# A minibinder sheet against an acetyltransferase

The starting design is an 84-residue minibinder that lays its β-sheet against ribosomal-protein-alanine N-acetyltransferase from Actinomycetota.

Target: MTLEETGSKFRLMQEKDLAGVMEINDLVYKTTWSASFLRQQLRQKESRLNIVFELQEKILGHGALMKVVDEAHIISLAVHPSHHKTGIGSSLLTVLCQEAVKMGMKSMTLEVRASNDPAIKLYKKFGFAPVGFRTNYYSDTGEDALIMWIHDIDNPEFLTKIKTKKRIEGDL

Starting design: MLEKILELAKEYLKDKGVDEVKLYQELKVPNPNTISFQLLAINKEKKESLQVDGIYYKKVNVVVFVKIQNGKGEREYHSDIIKV

The predicted pose of the binder on its target:
């Protein structure tokens, strides 16, 4: 009763959420996607999964993955700065991992700024390992992108290691 | 095989005005069944280039150009499967 009464939930992103998603993106990214681009992403349901975290009707986080053959590529994971270090990022990642398993994916991958230690620590906690980098990938800073991978997510033990989607810890 | 992938990338990106594609780097990933790479795709008329991330899947003989980024850092994510 009281958990649902807090007004918090992880759910599929809808078109009505785009204003809140864009607000987060404008706060956390230097170059952001347009509303029309985000709307197009929502229409690609066959290869995309887009989720939001909502608290009391405010969008406080979002995440997305793209299915590529048997790999799930995380293409966004962002939390409103006012709620960083509250575990929303960890919970979003948990949901994305659970959904990737449901989709039959065998691995996951992502790219992250080499300087983003909090995100890198979060991904390592979930079992992602660095496998390489792209030099000068982020044009705004000249910063490298760290490429991280996790394999064998179709192993039943993977999900038992993943925390519940409602767990909130201070990362991201 | 690289030359074929470069030709496929050029064709895939022709609507963006790309007329030349080069290998920028190959990425070592721990999956022996794939080759991950980054291409530089060039529009000579506009003197612009795109960074293109791709994955070749050996067992099914397909390539996917998963990410295209311009010099401003604007990124497109693609999942189109292209037979090699």
């Amino acid at each position: 009763m009281t958990l649902e009464e807090t007004g918090s939930k992880f759910r599929l992103m809808q078109e009505k959420d785009l204003a809140g998603v864009m607000e987060i993106n404008d706060l956390v990214y230097k170059t952001t996607w347009s509303a029309s681009f985000l709307r197009q992403q929502l229409r690609q349901k066959e290869s995309r999964l887009n989720i939001v975290f909502e608290l009391q009707e405010k969008i406080l986080g979002h995440g997305a993955l793209m299915k590529v053959v048997d790999e799930a590529h995380i293409i966004s994971l962002a939390v409103h700065p006012s709620h960083h270090k509250t575990g929303i990022g960890s919970s979003l990642l948990t949901v994305l991992c659970q959904e990737a398993v449901k989709m039959g994916m065998k691995s996951m991958t992502l790219e992250v700024r080499a300087s983003n230690d909090p995100a890198i620590k979060l991904y390592k906690k979930f079992g992602f390992a660095p496998v390489g980098f792209r030099t000068n990938y982020y044009s705004d800073t000249g910063e490298d992108a760290l490429i991280m991978w996790i394999h064998d997510i179709d192993n039943p033990e993977f999900l038992t290691k993943i925390k519940t989607k409602k767990r909130i810890e201070g990362d991201l | 095989m690289l030359e074929k992938i470069l030709e496929l990338a050029k064709e895939y990106l022709k609507d963006k005005g790309v007329d030349e594609v080069k290998l920028y780097q190959e990425l070592k990933v721990p999956n022996p069944n794939t080759i991950s790479f980054q291409l530089l795709a060039i529009n000579k008329e506009k003197k612009e280039s795109l960074q293109v991330d791709g994955i070749y899947y050996k067992k099914v003989n397909v390539v996917v150009f998963v990410k295209i980024q311009n010099g401003k850092g604007e990124r497109e994510y693609h999942s189109d499967i292209i037979k090699v």

The binder's Tyr77 rests against target Trp33, Met66 and Ile75, while its Tyr57, Val64 and Val66 gather around target Val68. Binder Asp53 and Lys67 form salt bridges with target Arg134 and Glu111, respectively.

All structures, and all judgments of whether binding rises, falls or holds, are computed rather than measured. Each round swaps binder residues in the best design so far. Residues belong to the binder unless marked as the target's.

## The sheet and its margins

Tyr57 touches target Val68 and Val69 and hydrogen-bonds to target Glu71; Glu74 grazes target Thr31. Does Tyr57→Ala/Glu74→His retain less affinity than the starting design?

No, it is predicted to hold more, and both swaps are kept. Ala57 still touches target Val69, His74 has no stable partner, and Ile55 now meets both target valines. The smaller side chain may let Ile55 settle, though this round cannot separate the swaps.

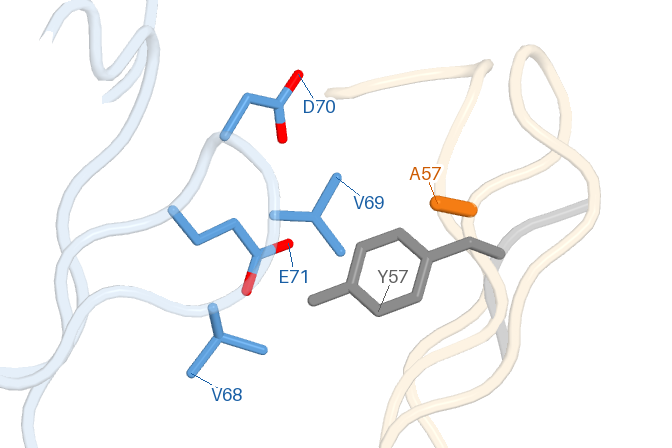
Tyr57→Ala, with the old side chain gray, the new one orange, and target Val68, Val69, Asp70 and Glu71 blue. The close-ups each come from a single predicted structure, whose polar contacts are dashed; the text follows the consensus of the predictions, so the two can differ.

His78 only brushes target Arg48 and Met66. Could you say whether His78→Val is a favourable change?

No, it is predicted to be unfavourable, so His78 stays. Valine brushes the same residues, but Ile55 loses contact with target Val69 and Glu71, suggesting that the sheet shifts.

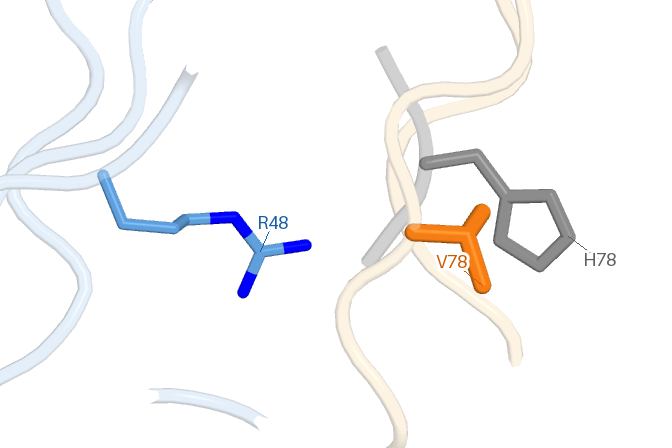
His78→Val beside target Arg48.

Tyr24 hydrogen-bonds to target Thr135, and Ser49 has no lasting contact. Would Tyr24→Lys/Ser49→Thr be expected to raise or lower binding?

Lower it greatly, most likely, and the pair is dropped. No reliable bound arrangement emerges, so contacts cannot explain the loss.

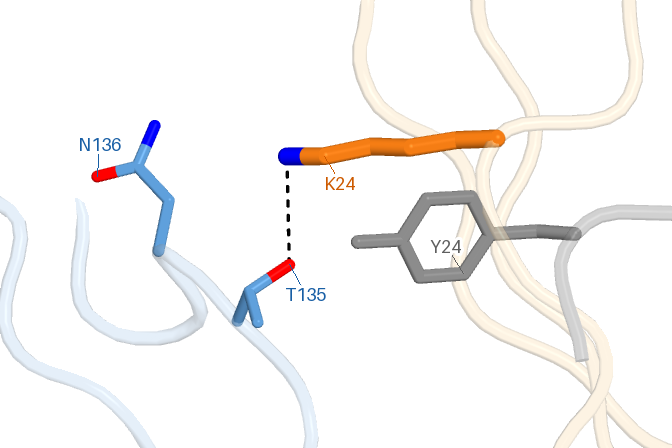
Tyr24→Lys beside target Thr135 and Asn136.

Gly71, in a binder loop, grazes target Ser139. Is the Gly71→Glu variant at least as good as the best design so far?

Yes, it is predicted to surpass it, and is carried forward. The glutamate also just grazes target Ser139, leaving the gain unexplained by contacts. Replacing glycine may make the loop less flexible.

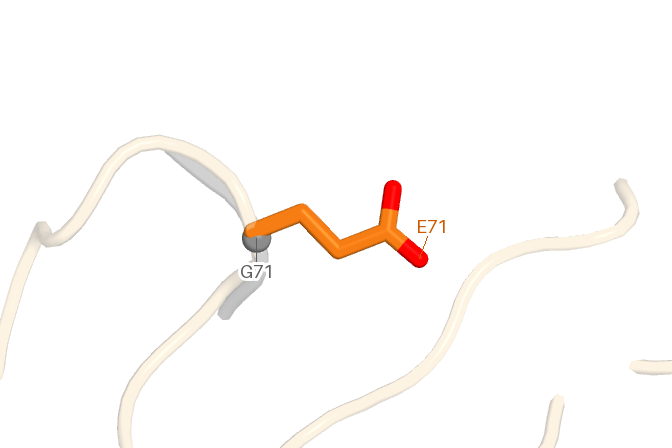
Gly71→Glu, with no target residue near enough to draw.

Ala57 rests on target Val69. A colleague thinks Ala57→Tyr would bind more poorly; is that true?

Yes, modelled binding is far weaker, so alanine stays. Tyrosine regains its original contacts, hydrogen bond included, but Ile55 leaves target Val68 and Lys72 loses its backbone bond to target Ser139. Tested alone, the bulky ring seems to cost more elsewhere than it earns locally.

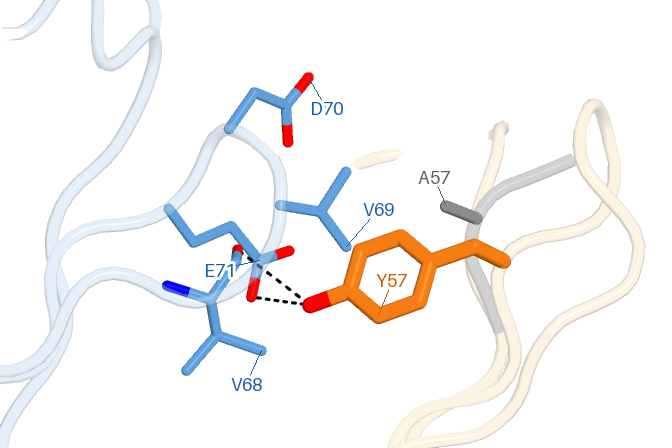
Ala57→Tyr beside target Val68, Val69, Asp70 and Glu71.

## The first strand and the tail

Tyr24 bonds to target Thr135, and Leu27 lies against target Ile147. Does Tyr24→His/Leu27→Tyr affect binding?

It doesn't appear to in the prediction, and neither swap is kept. His24 only skims target Thr135, while Tyr27 keeps target Ile147 and adds packing and a hydrogen bond with target Arg134. A loss and a gain may cancel, or both may matter little.

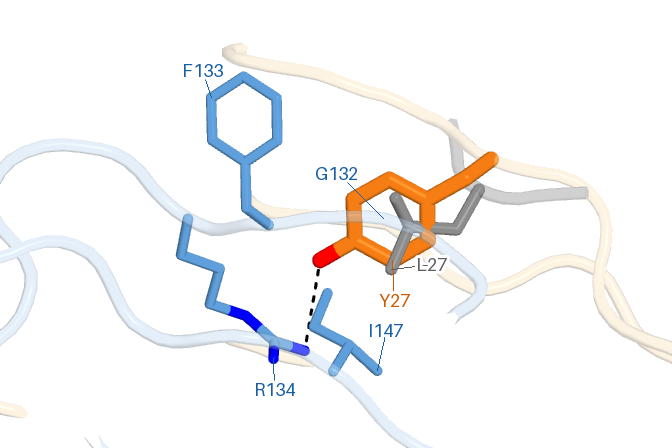
Leu27→Tyr beside target Gly132, Phe133, Arg134 and Ile147.

Leu27 touches target Ile147, and Gln69 hydrogen-bonds to the backbone of target Tyr137. Does Leu27→Phe/Gln69→Tyr retain less affinity?

Yes, far less by computation, and it is discarded. The binder cannot be placed with confidence. Since position 27 accepted a ring in the previous round, losing the glutamine's amide is the likelier cause, but neither swap is isolated.

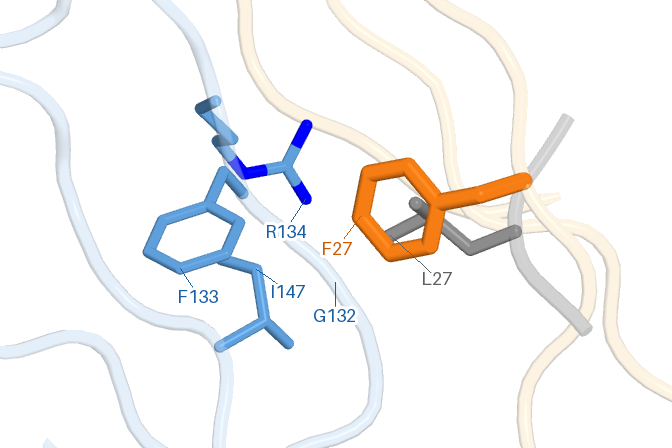
Leu27→Phe beside target Gly132, Phe133, Arg134 and Ile147.

Ile81, in the binder's tail, scarcely reaches target Val69. Is Ile81→Glu favourable for binding?

Yes, it is predicted to be favourable, and it is kept. Glu81 settles against target Val69, perhaps using its methylene groups while its charge stays in water.

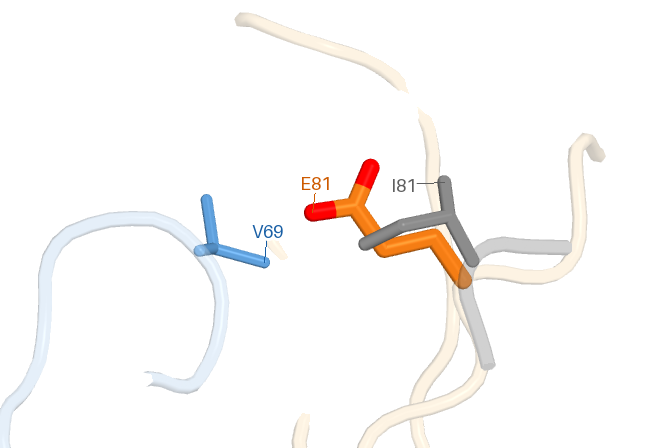
Ile81→Glu beside target Val69.

## Around target Arg134 and Tyr137

Gln38 leans on target Arg134. Should Gln38→Ile raise or lower binding?

Lower it, the prediction says, so glutamine stays. Isoleucine touches the same arginine, but Thr34 loses its hydrogen bond to target Glu71. A branched, nonpolar side chain may suit this polar neighbourhood poorly.

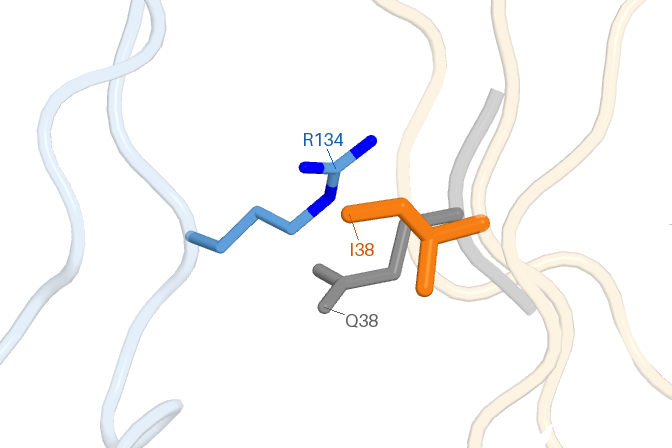
Gln38→Ile beside target Arg134.

Ser49 makes no persistent contact. If the bar is the best design so far, does Ser49→Thr clear it?

It matches it in predicted binding, but is not adopted. Thr49 likewise finds no partner, and a new hydrogen bond from Asp53 to target Tyr137 brings no evident benefit.

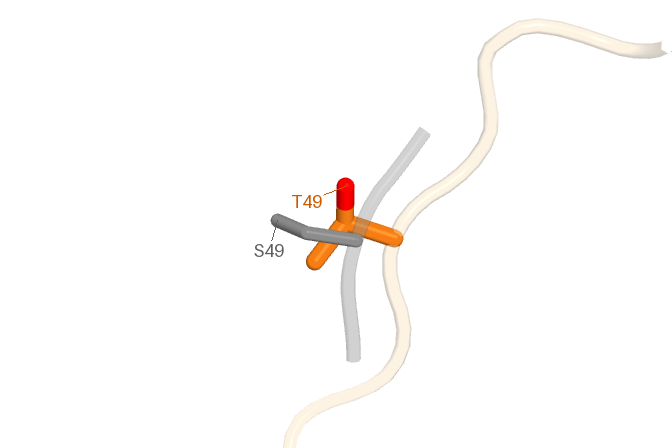
Ser49→Thr, with no target residue near enough to draw.

Tyr24 still bonds to target Thr135, and Ser49 remains unengaged. Is a colleague justified in expecting Tyr24→Lys/Ser49→Thr to bind more poorly here?

No, it is predicted to bind more strongly, and both swaps are kept. Lys24 only grazes target Thr135 and Thr49 has no stable contact, but Gln51 and Asp53 gain hydrogen bonds to target Tyr137, with Asp53 also packing against it. Thr49 alone was neutral, which points to Lys24 or the combination. The same pair fared far worse before the binder acquired Glu71 and Glu81, so its effect apparently depends on the surrounding sequence.

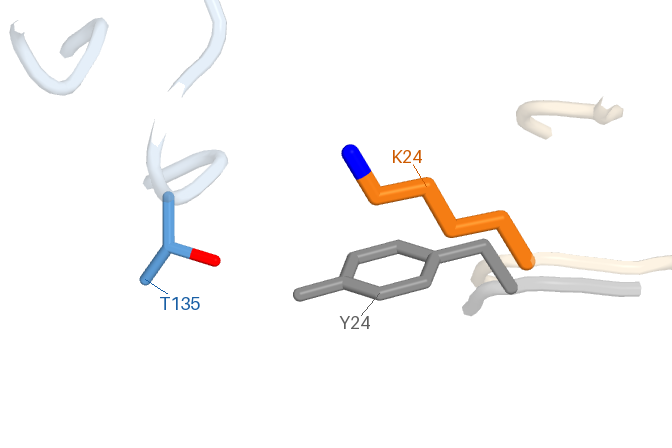
Tyr24→Lys beside target Thr135.

In this updated design, Gln38 still leans on target Arg134. Does Gln38→Ile affect binding now?

It seems to: computed binding weakens again, and the swap is rejected. Isoleucine reaches both target Arg134 and Tyr137, while Leu27 loses target Val131. Polar glutamine appears the better fit in both settings.

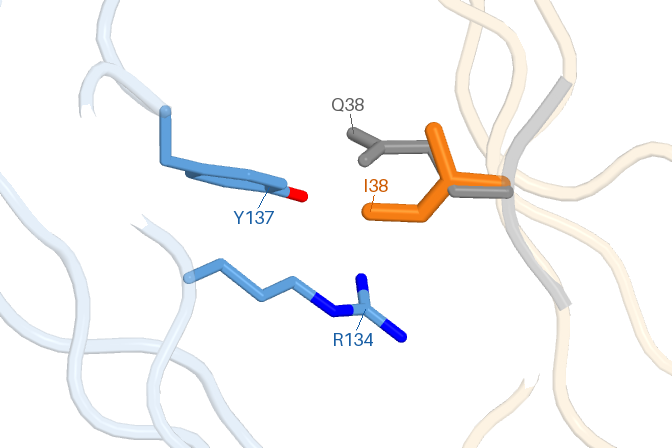
Gln38→Ile beside target Arg134 and Tyr137.

Ser36 hydrogen-bonds to target Arg134, and Glu81 rests on target Val69. Does Ser36→Tyr/Glu81→Gln hold less affinity?

Yes, predicted affinity falls, so neither is kept. Tyr36 bonds instead to target Glu71 and Trp149, and Gln81 scarcely meets target Val69. Thr34 loses target Glu71, and Pro30 loses target His151. The ring may displace its neighbours, although the looser tail could also contribute.

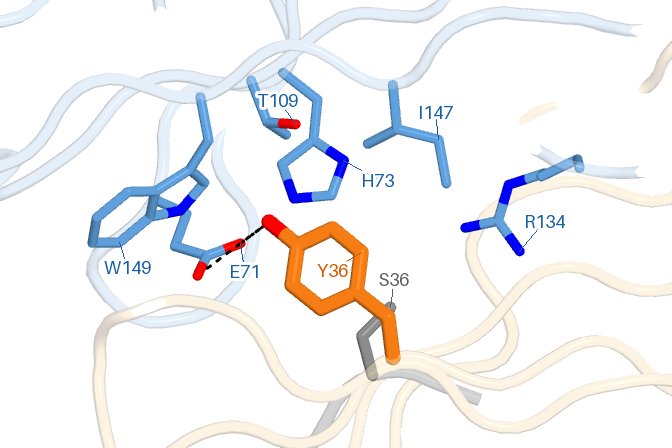
Ser36→Tyr among target Glu71, Thr109, Arg134 and Trp149.

## The central strands and nearby loops

Ile55 covers target Val68 and Val69, and Lys67 forms a salt bridge with target Glu111. Would you call Ile55→Val/Lys67→Asn favourable?

No, it is modelled as strongly unfavourable and is dropped. Val55 keeps only target Val68, while Asn67 trades the salt bridge for a hydrogen bond to target Tyr137. New bonds elsewhere apparently cannot replace the lost packing and charge pairing.

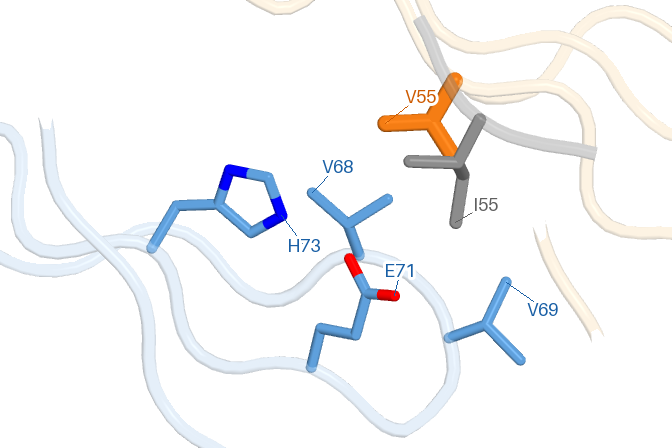
Ile55→Val beside target Val68, Val69, Glu71 and His73.

Starting from those same contacts, would Ile55→Val/Lys67→Glu be expected to raise or lower binding?

Lower it, most likely, so Ile55 and Lys67 remain. Val55 makes only glancing contacts, and Glu67 packs against and bonds to target Tyr137. Both pairs shorten residue 55 and remove the salt bridge, so the blame cannot be divided. Glutamate does less harm than asparagine, which charge alone does not explain.

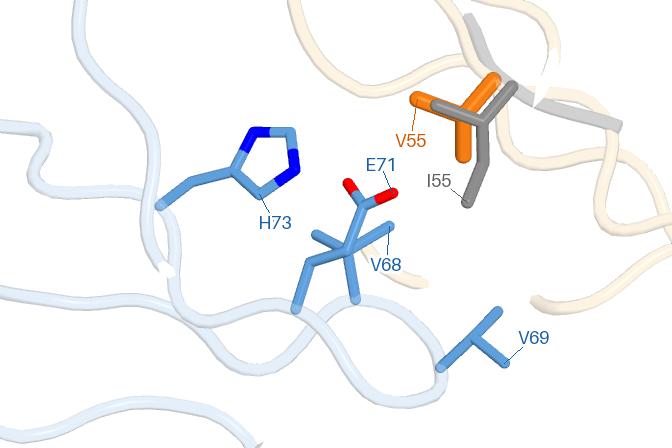
Ile55→Val with target Val68, Val69, Glu71 and His73.

Pro30 nestles against target Val131, Trp149 and His151; Lys72 skims target Thr31, Ser139 and Asp140. Does Pro30→Ala/Lys72→Arg at least equal the best design so far?

No, predicted binding falls far short, and the pair is discarded. Ala30 retains only target His151, Arg72 remains peripheral, and Glu81 leaves target Val69. Losing proline's packing and rigidity is a plausible cause, though it is not tested alone.

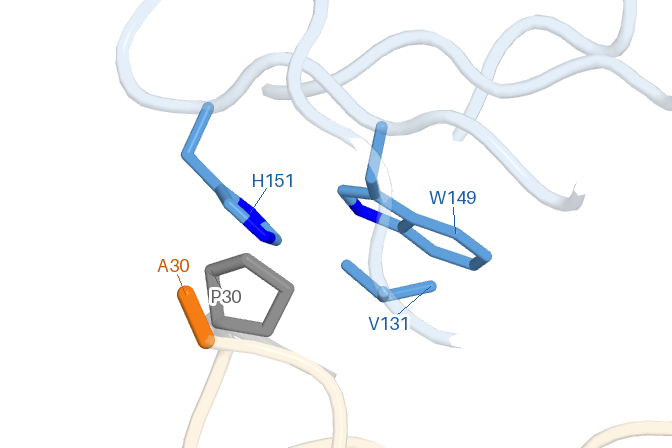
Pro30→Ala beside target Val131, Trp149 and His151.

Ala57 still sits on target Val69. A colleague suspects Ala57→Tyr would weaken this design; do you agree?

Yes, the prediction supports the colleague, and alanine stays. Tyrosine again reaches target Val68 and bonds to target Glu71, but Leu27, Val29 and Pro30 lose target Val131, Trp149 and His151, respectively. Once more, bulk here seems to unsettle packing elsewhere.

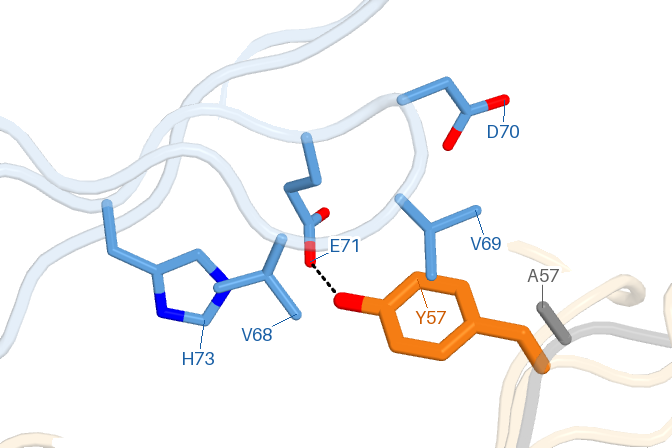
Ala57→Tyr beside target Val68, Val69, Glu71 and His73.

## The whole interface

The best design overall carries Tyr24→Lys/Ser49→Thr/Tyr57→Ala/Gly71→Glu/Glu74→His/Ile81→Glu. It is predicted to bind far better than the start, with a confidently modelled interface.

Final design: MLEKILELAKEYLKDKGVDEVKLKQELKVPNPNTISFQLLAINKEKKETLQVDGIYAKKVNVVVFVKIQNEKGHREYHSDEIKV

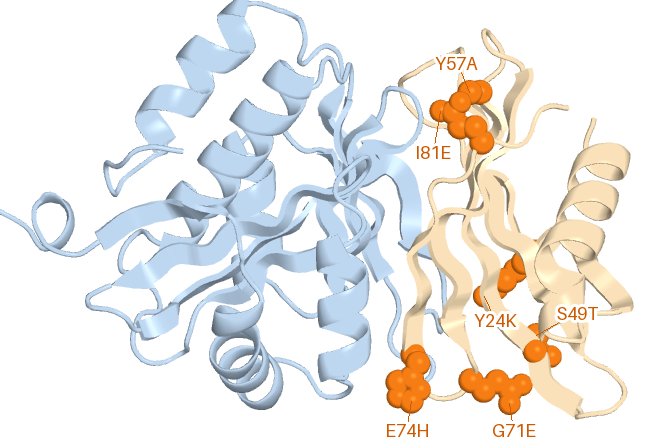
The final complex, with the target pale blue, the binder pale orange and side chains that differ from the start as orange spheres.

The predictions favor nonpolar side chains over the target's hydrophobic patches. Ile55, Ala57, Val64 and Val66 cover the region around target Val68 and Val69, while Leu27, Val29 and Pro30 cover target Val131, Ile147 and Trp149. Tyr77, never varied, supplies an aromatic ring against target Trp33, Met66 and Ile75.

Polar residues complete the fit: a positive Lys67 at target Glu111, a small Ser36 and an amide-bearing Gln38 at target Arg134, and hydrogen-bonding Gln51, Asp53 and Gln69 at target Tyr137. At the margins, the predictions favor glutamate at binder positions 71 and 81 and, with those present, Lys24 alongside Thr49.

They disfavor tyrosine at 57, isoleucine at 38 and valine at 78. Paired swaps also counsel against trimming Pro30 or Ile55, replacing Lys67, or putting tyrosine at 36 or 69. An added hydrogen bond seems a poor bargain when the side chain making it disturbs the rest of the interface.